# Designing a minibinder against 5-carboxymethyl-2-hydroxymuconate isomerase

Our target was 5-carboxymethyl-2-hydroxymuconate isomerase from Rhodobacterales, possibly just one domain of the protein.

Target sequence: MPHADLKYSPDLSFDPQAMFTAIEQTILAHDSGSGDCKCRSYPAEASNHTHLLIEISMLTKPHRDEAFTRTLRDAIAAAVKHHLTQSCYISLAITYSDAMYLTDRHDVG

The site consisted mostly of loops, including the target's stretches around D36, P62 and T103. We began with a helical minibinder of 83 residues.

Starting design: SRAEEIKSQVLQVLQKMENLQDQLGEVRRDFASGAISRAEFEKRRDRLNFKLDQLDQEEVALYEELAREKGLPIQALDPFLFA

Predicted structure:
Amino acid sequence: MPHADLKYSPDLSFDPQAMFTAIEQTILAHDSGSGDCKCRSYPAEASNHTHLLIEISMLTKPHRDEAFTRTLRDAIAAAVKHHLTQSCYISLAITYSDAMYLTDRHDVG
Amino acid sequence: SRAEEIKSQVLQVLQKMENLQDQLGEVRRDFASGAISRAEFEKRRDRLNFKLDQLDQEEVALYEELAREKGLPIQALDPFLFA
Repeated sequence: MPHADLKYSPDLSFDPQAMFTAIEQTILAHDSGSGDCKCRSYPAEASNHTHLLIEISMLTKPHRDEAFTRTLRDAIAAAVKHHLTQSCYISLAITYSDAMYLTDRHDVG
Repeated sequence: SRAEEIKSQVLQVLQKMENLQDQLGEVRRDFASGAISRAEFEKRRDRLNFKLDQLDQEEVALYEELAREKGLPIQALDPFLFA
């Protein structure tokens, strides 16, 4: 289920596929049952700081408590920094969805 | 009891997910070795991930039902009972 949205200032340059892989592998290393993370990146049209905001959403599960979240947050932040060659602000938020979250496949044809 | 029935269903879902994770590992190894094309890898990966996503939703629905049965929020359920 996990989703990752990377919102960043236009002056940042990084390899988005390497970044997505780093995030996905970090989540799987901490929670092997999470499945692959669906990642996307969004360059800001305008910004007033050099920054990367990462928003992670996951499903609510009993083992995904505060300690788990703190460990995962710190691990993702560390992994992401290996892919940044410019000084910047980094913000990372992990949020949890309940059973009202829908996943589906739309097939044409 | 109802709580024990729900726990049994959670364990069955987790076993199915483990089997699908093993299959996903095989698909990744086949792609890394060159045995399948990128297009074939993405197709198999996406099919397996969709099945995992469906089981993931079932798992969370079961946790919500168990939480209601026990009168607790999901985060207060003992995760050790599913290990």

Every structure and binding outcome here came from computer prediction, and none was measured. A script chose the substitutions, and each candidate was compared with the best design so far, the reference.

## 1. E59M + L77N

Predicted affinity decreased sharply. Binder E59, on helix 2, had formed a salt bridge with target K61, while L77, on helix 3, had rested against target P62. Methionine removed the charge and asparagine made a greasy contact polar. The candidate could not be placed reliably, and either loss might have been responsible.

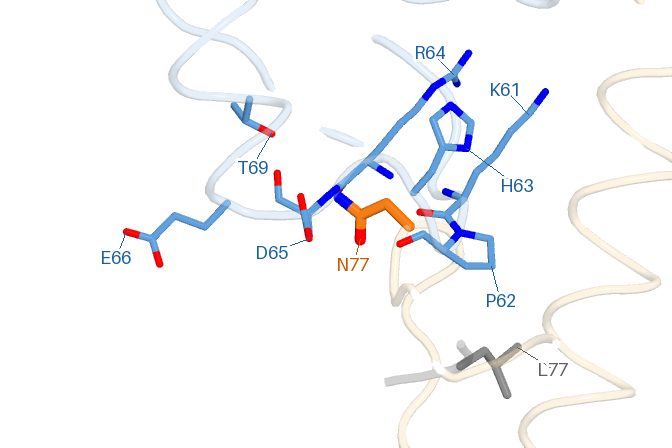
L77N overlaid on the reference pose near target P62 and H63, with the old side chain gray, the new one orange and target residues blue. Each close-up shows one of several predicted models, with close polar atoms joined by dashes; the text counts only contacts that most of the models share.

## 2. E64Q + I74A

This pair decreased predicted affinity. Binder E64 had hydrogen-bonded to the backbone of target A99, although it sat near the like-charged target D98. Glutamine only grazed A99. On helix 3, I74 had covered target T60, K61 and P62, which alanine no longer reached. These losses apparently outweighed any relief of repulsion.

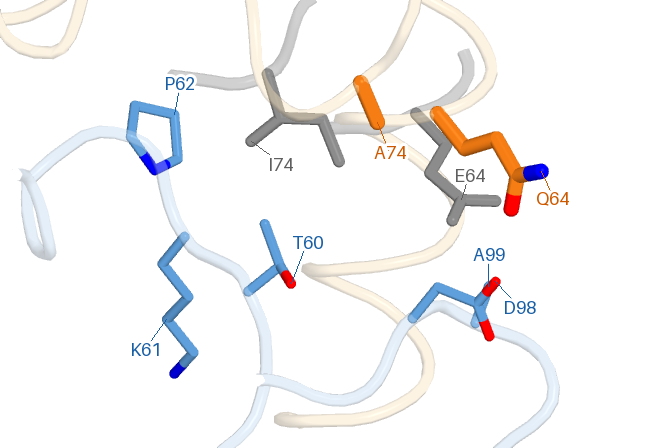
E64Q + I74A beside target T60, K61, P62, D98 and A99.

## 3. R28V + E59Q

The result was a large decrease in predicted affinity. Binder R28, on helix 1, had paired with target D36, and E59 with target K61. Neither neutral replacement could form a salt bridge, and no dependable pose emerged.

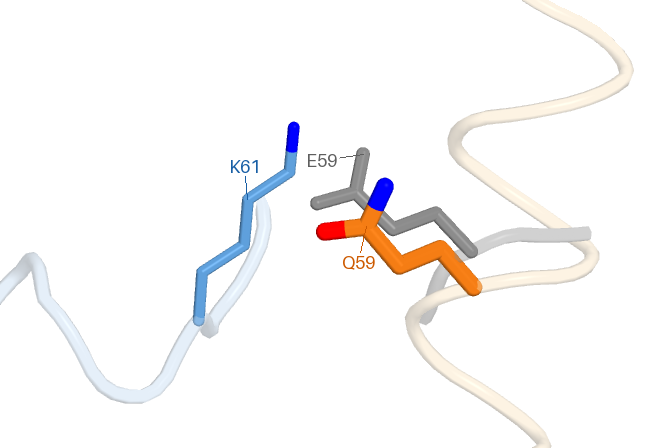
E59Q next to target K61.

## 4. Q75L + D78Y

Predicted affinity increased greatly. On helix 3, binder Q75 had only brushed target T60 and P62, and D78 had made no lasting contact. Now L75 lay against target P62 and D65, and Y78 against P62 and H63.

Proline's nonpolar ring suits aliphatic and aromatic neighbors, so better burial of this loop was a plausible explanation, even though binder L77 lost touch with P62 and binder P79 with H63. Both substitutions were carried forward in the new reference.

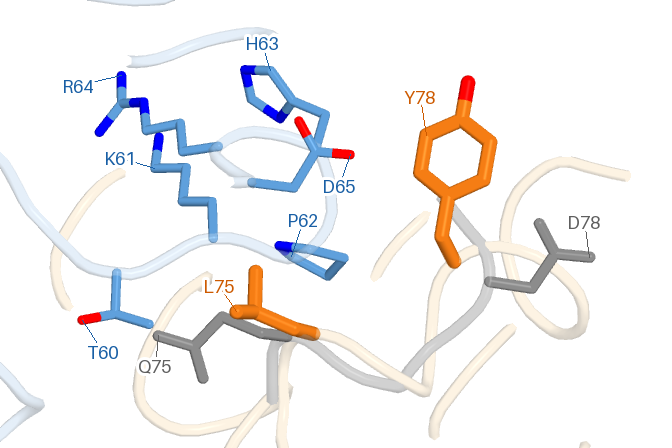
Q75L + D78Y along the target loop from T60 to D65.

## 5. N49R + Q57M

With these helix 2 substitutions, predicted affinity increased. Binder N49 had hydrogen-bonded to target D36, and arginine turned that into a salt bridge. M57 gave up glutamine's hydrogen bond to the backbone of target T103 but settled against target Y101 and T103, a reasonable setting for a flexible, nonpolar side chain.

Meanwhile, binder R28 switched from target D36 to E24, and binder Q21 gained a hydrogen bond to the backbone of target S34. Credit could not be divided, and both substitutions joined the reference.

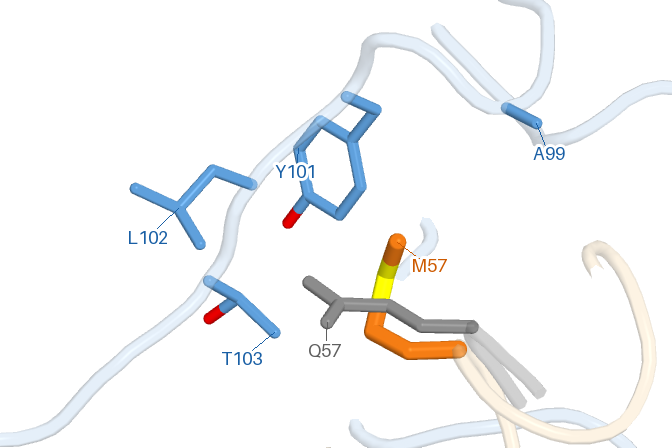
Q57M near target Y101, L102 and T103.

## 6. E18Y + F41Y

Here predicted affinity increased. On helix 1, binder E18 had scarcely reached target S32, whereas tyrosine lay over S32 and G33. Such small residues leave backbone exposed for a flat ring to cover. Position 41, on helix 2, made no consistent target contact before or after, so Y18 seemed the likelier contributor, though it was not tested alone. The reference took on both.

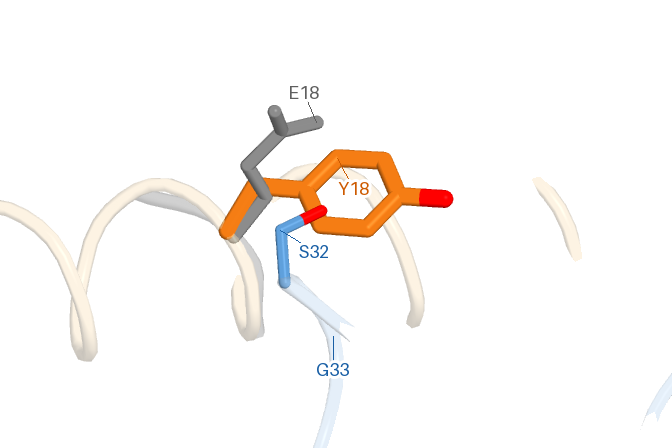
E18Y beside target S32 and G33.

## 7. R49Q + L81S

A steep decrease in predicted affinity followed. In the reference, binder R49 bridged to target E24 and D36, and L81, on helix 3, touched target P62. Glutamine lacked the charge and serine the nonpolar bulk, and the complex could no longer be modelled with confidence.

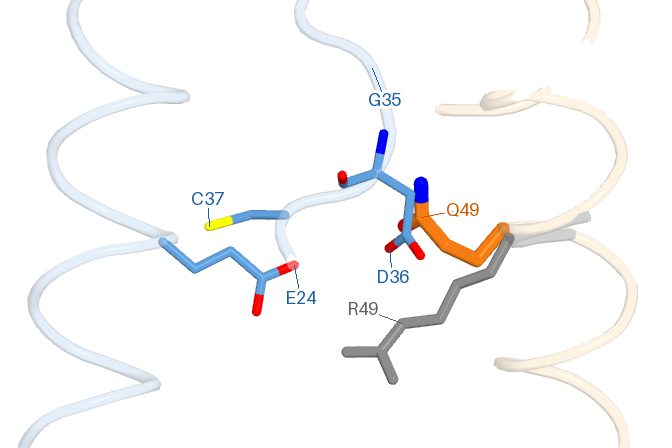
R49Q overlaid on the reference pose near target E24 and D36.

## 8. Y18R + E59K

Predicted affinity decreased greatly. Arginine replaced the binder's ring over target S32 and G33, while lysine put a positive charge where E59 had paired with target K61. Repulsion was a plausible contributor, but there was no trustworthy pose in which to check it.

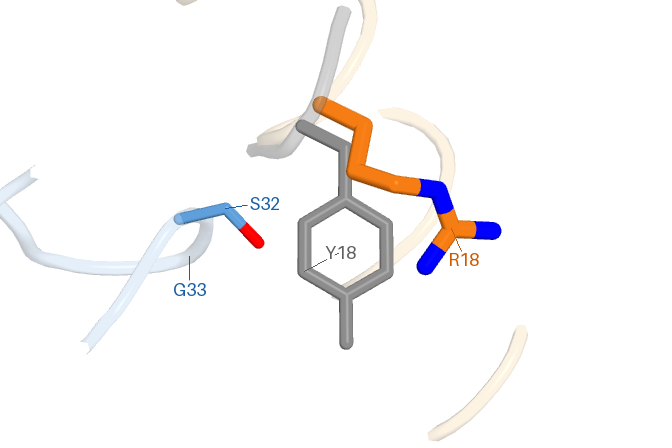
Y18R overlaid on the reference pose at target S32 and G33.

## 9. R28T + E64T

These substitutions decreased predicted affinity. Binder R28 lost its salt bridge to target E24, and threonine found no replacement contact. T64 only skimmed target A99, where glutamate had rested. Both new side chains were shorter, so lost reach may have mattered along with charge.

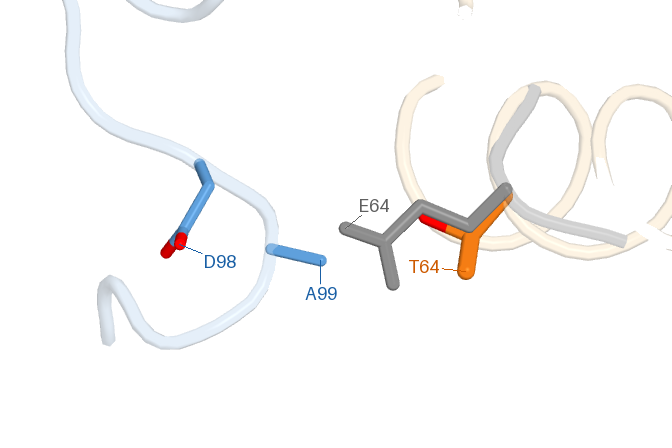
E64T near target D98 and A99.

## 10. Y63V + L75D

Predicted affinity decreased markedly. Binder Y63, on helix 2, had spanned target K61 and P62, but valine reached only P62. D75 lost leucine's contact with P62 and remained against target D65, probably an unfavorable meeting of two acids. The pose shifted, and binder Y18 left target S32 and G33.

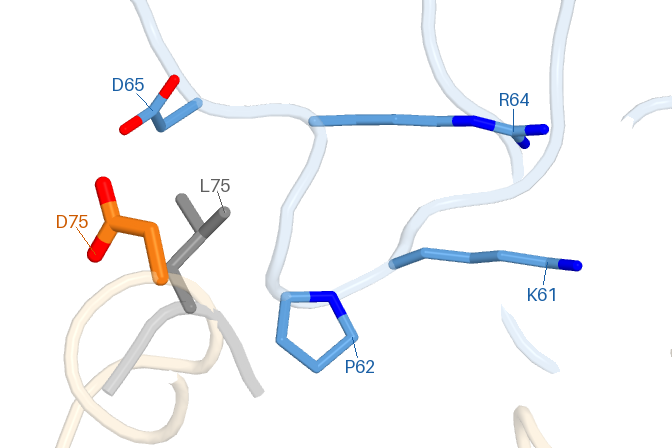
L75D near target P62 and D65.

## 11. R49A + D53S

Predicted affinity was essentially unchanged. Binder A49 still touched target D36 but lost arginine's salt bridges. On helix 2, D53 had paired with target K38 and touched target T103 while sitting near the like-charged D36. Serine retained a link to K38 through a hydrogen bond, without that repulsion.

Gains and losses may have cancelled. R49 was evidently dispensable in this combination, which cast suspicion on L81S in candidate 7. The reference stayed as it was.

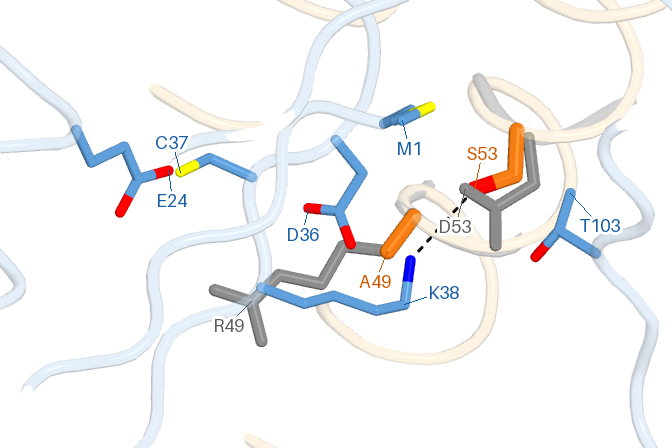
R49A + D53S near target E24, D36, K38 and T103.

## 12. M17L + D56Q

This candidate showed a large decrease in predicted affinity. Binder M17, on helix 1, had only lightly touched target G33, S34, G35 and K61. D56, on helix 2, had done more, hydrogen-bonding to the backbone of target M1, contacting G35 and pairing with K61. No reliable pose remained. Losing the acid seemed the likelier cause, but M17L could not be excluded.

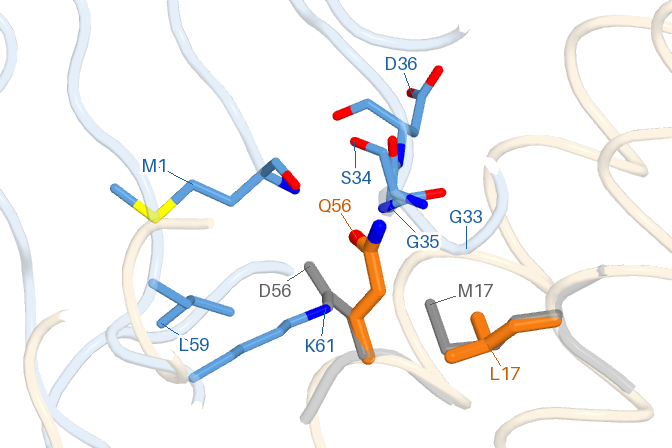
M17L + D56Q overlaid on the reference pose near target M1, G35 and K61.

## 13. F50E + Y63R

Predicted affinity decreased steeply. On helix 2, binder F50 had leaned against target R105, and Y63 against target K61 and P62. Aromatic rings can lie along the carbon chains of arginine and lysine. With both rings exchanged for charges, the binder had no convincing placement, even though glutamate could in principle pair with R105.

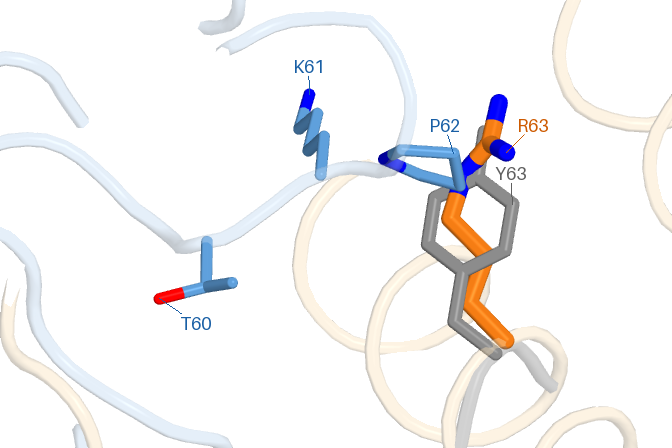
Y63R beside target K61 and P62.

## 14. D53A + M57A

The two alanines decreased predicted affinity substantially. Binder A53 touched target M1 but, unlike the serine in candidate 11, could not hydrogen-bond to target K38. A57 hardly reached target T103, where methionine had rested. Helix 1 also lost contact with target L28, S32 and G33, suggesting that trimming helix 2 disturbed the wider fit.

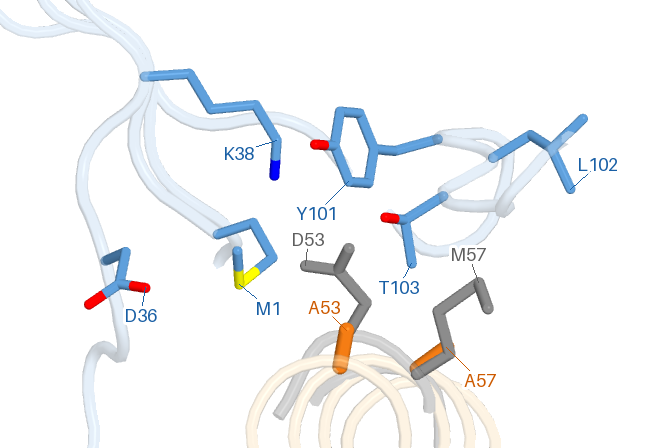
D53A + M57A near target M1, K38 and T103.

## 15. F50Q + Y63L

Predicted affinity decreased considerably. The binder's rings facing target R105 and target K61 and P62 gave way to uncharged side chains, and the pose became uncertain. The new charges in candidate 13 were therefore unlikely to have been its whole problem, and one or both rings probably mattered.

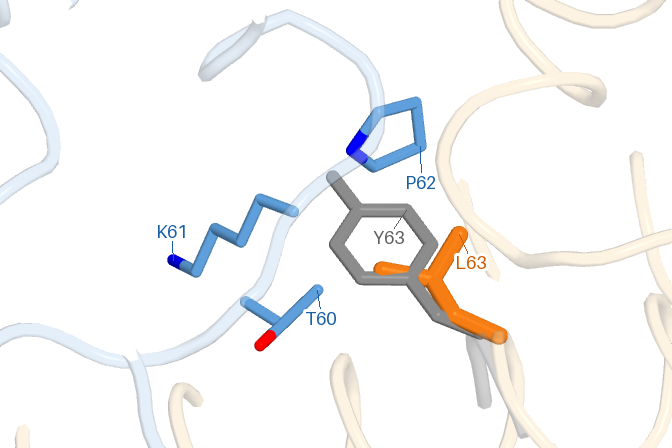
Y63L beside target K61 and P62.

## 16. D56A + M57P

The decrease in predicted affinity was large. Alanine removed the binder's acid that had linked target M1 and K61. Proline replaced the methionine against target T103 and, lacking a backbone NH, may also have distorted helix 2. No credible pose was found.

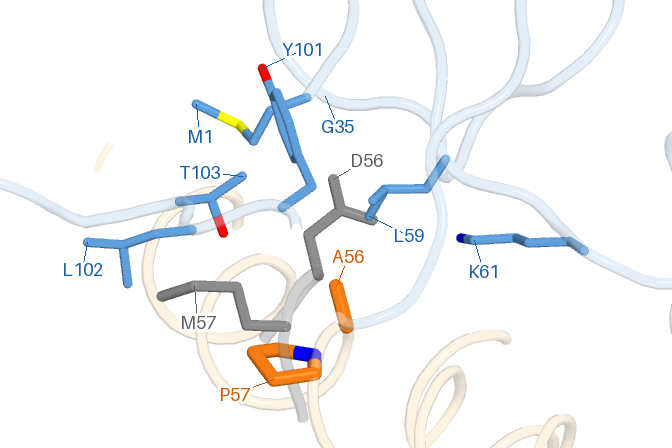
D56A + M57P near target M1, K61 and T103.

## 17. D46E + Y63M

Predicted affinity decreased strongly. On helix 2, binder D46 had just brushed target R105, and the longer glutamate formed a salt bridge with it. However, M63 kept only target P62 and lost K61, as valine had, while helix 1 lost contact with target L28, S32 and G33. The new bridge apparently could not compensate.

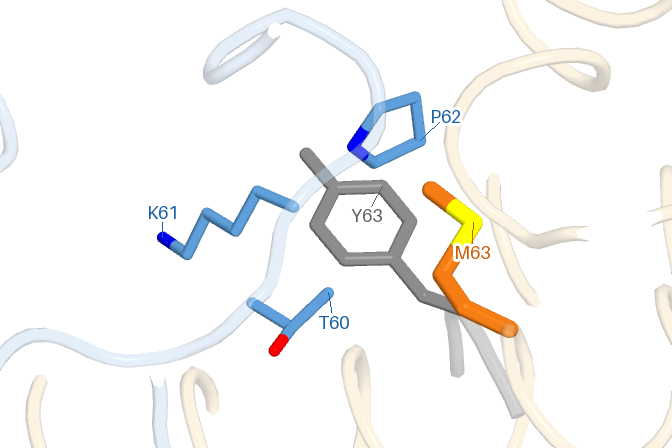
Y63M beside target K61 and P62.

## 18. M17L + E59Y

This pair brought a large decrease in predicted affinity. Binder position 17 had made only light contacts, whereas tyrosine at 59 removed the charge that paired with target K61. As with methionine, glutamine and lysine there, no reliable pose emerged, although each had come with a second substitution.

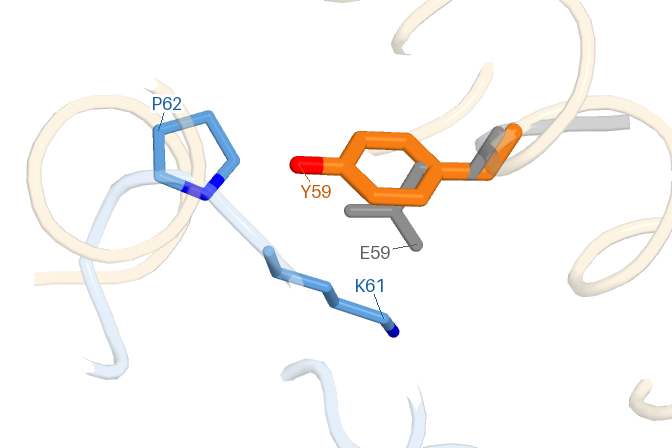
E59Y overlaid on the reference pose near target K61 and P62.

## The resulting design

The best design was candidate 6, carrying E18Y + F41Y + N49R + Q57M + Q75L + D78Y. Its predicted affinity was far higher than the starting design's, and its interface was modelled with confidence.

Final design: SRAEEIKSQVLQVLQKMYNLQDQLGEVRRDFASGAISRAEYEKRRDRLRFKLDQLDMEEVALYEELAREKGLPILALYPFLFA

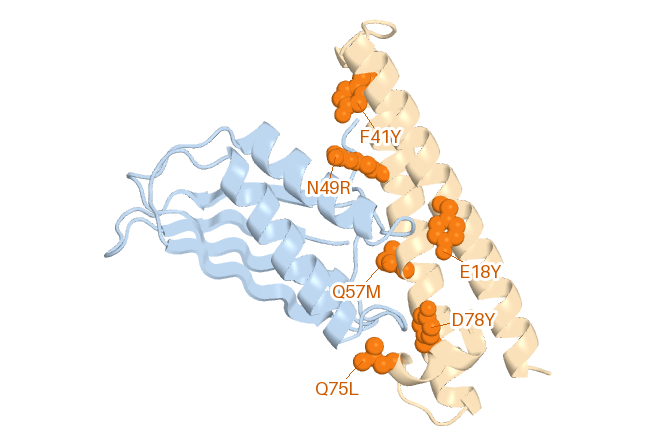
The final complex, with the target pale blue, the binder pale orange and side chains that differ from the start as orange spheres.

## What this target wanted from a binder

Because substitutions came in pairs, the lessons for single positions remained inferences. The predictions favored surrounding target P62 with large nonpolar and aromatic side chains, namely binder Y63, I74, L75, Y78 and L81, supported by L77 and F82. They also favored acids at binder positions 56 and 59, facing target K61. Every candidate that replaced D56, E59 or Y63 suffered a large decrease in predicted affinity.

Elsewhere, the predictions favored rings at binder position 18, over target S32 and G33, and at 50, against target R105. Methionine suited 57, beside target T103, and glutamate suited 64, beside target A99. Arginines at 28 and 49 complemented the target's acidic E24 and D36, although R49 could go when D53 became serine. Position 53 appeared to need a polar partner for target K38.

The predictions argued against neutralizing or reversing the acids near target K61, putting small or polar residues around P62, placing an acid beside D65, and introducing proline into the binder's helix 2.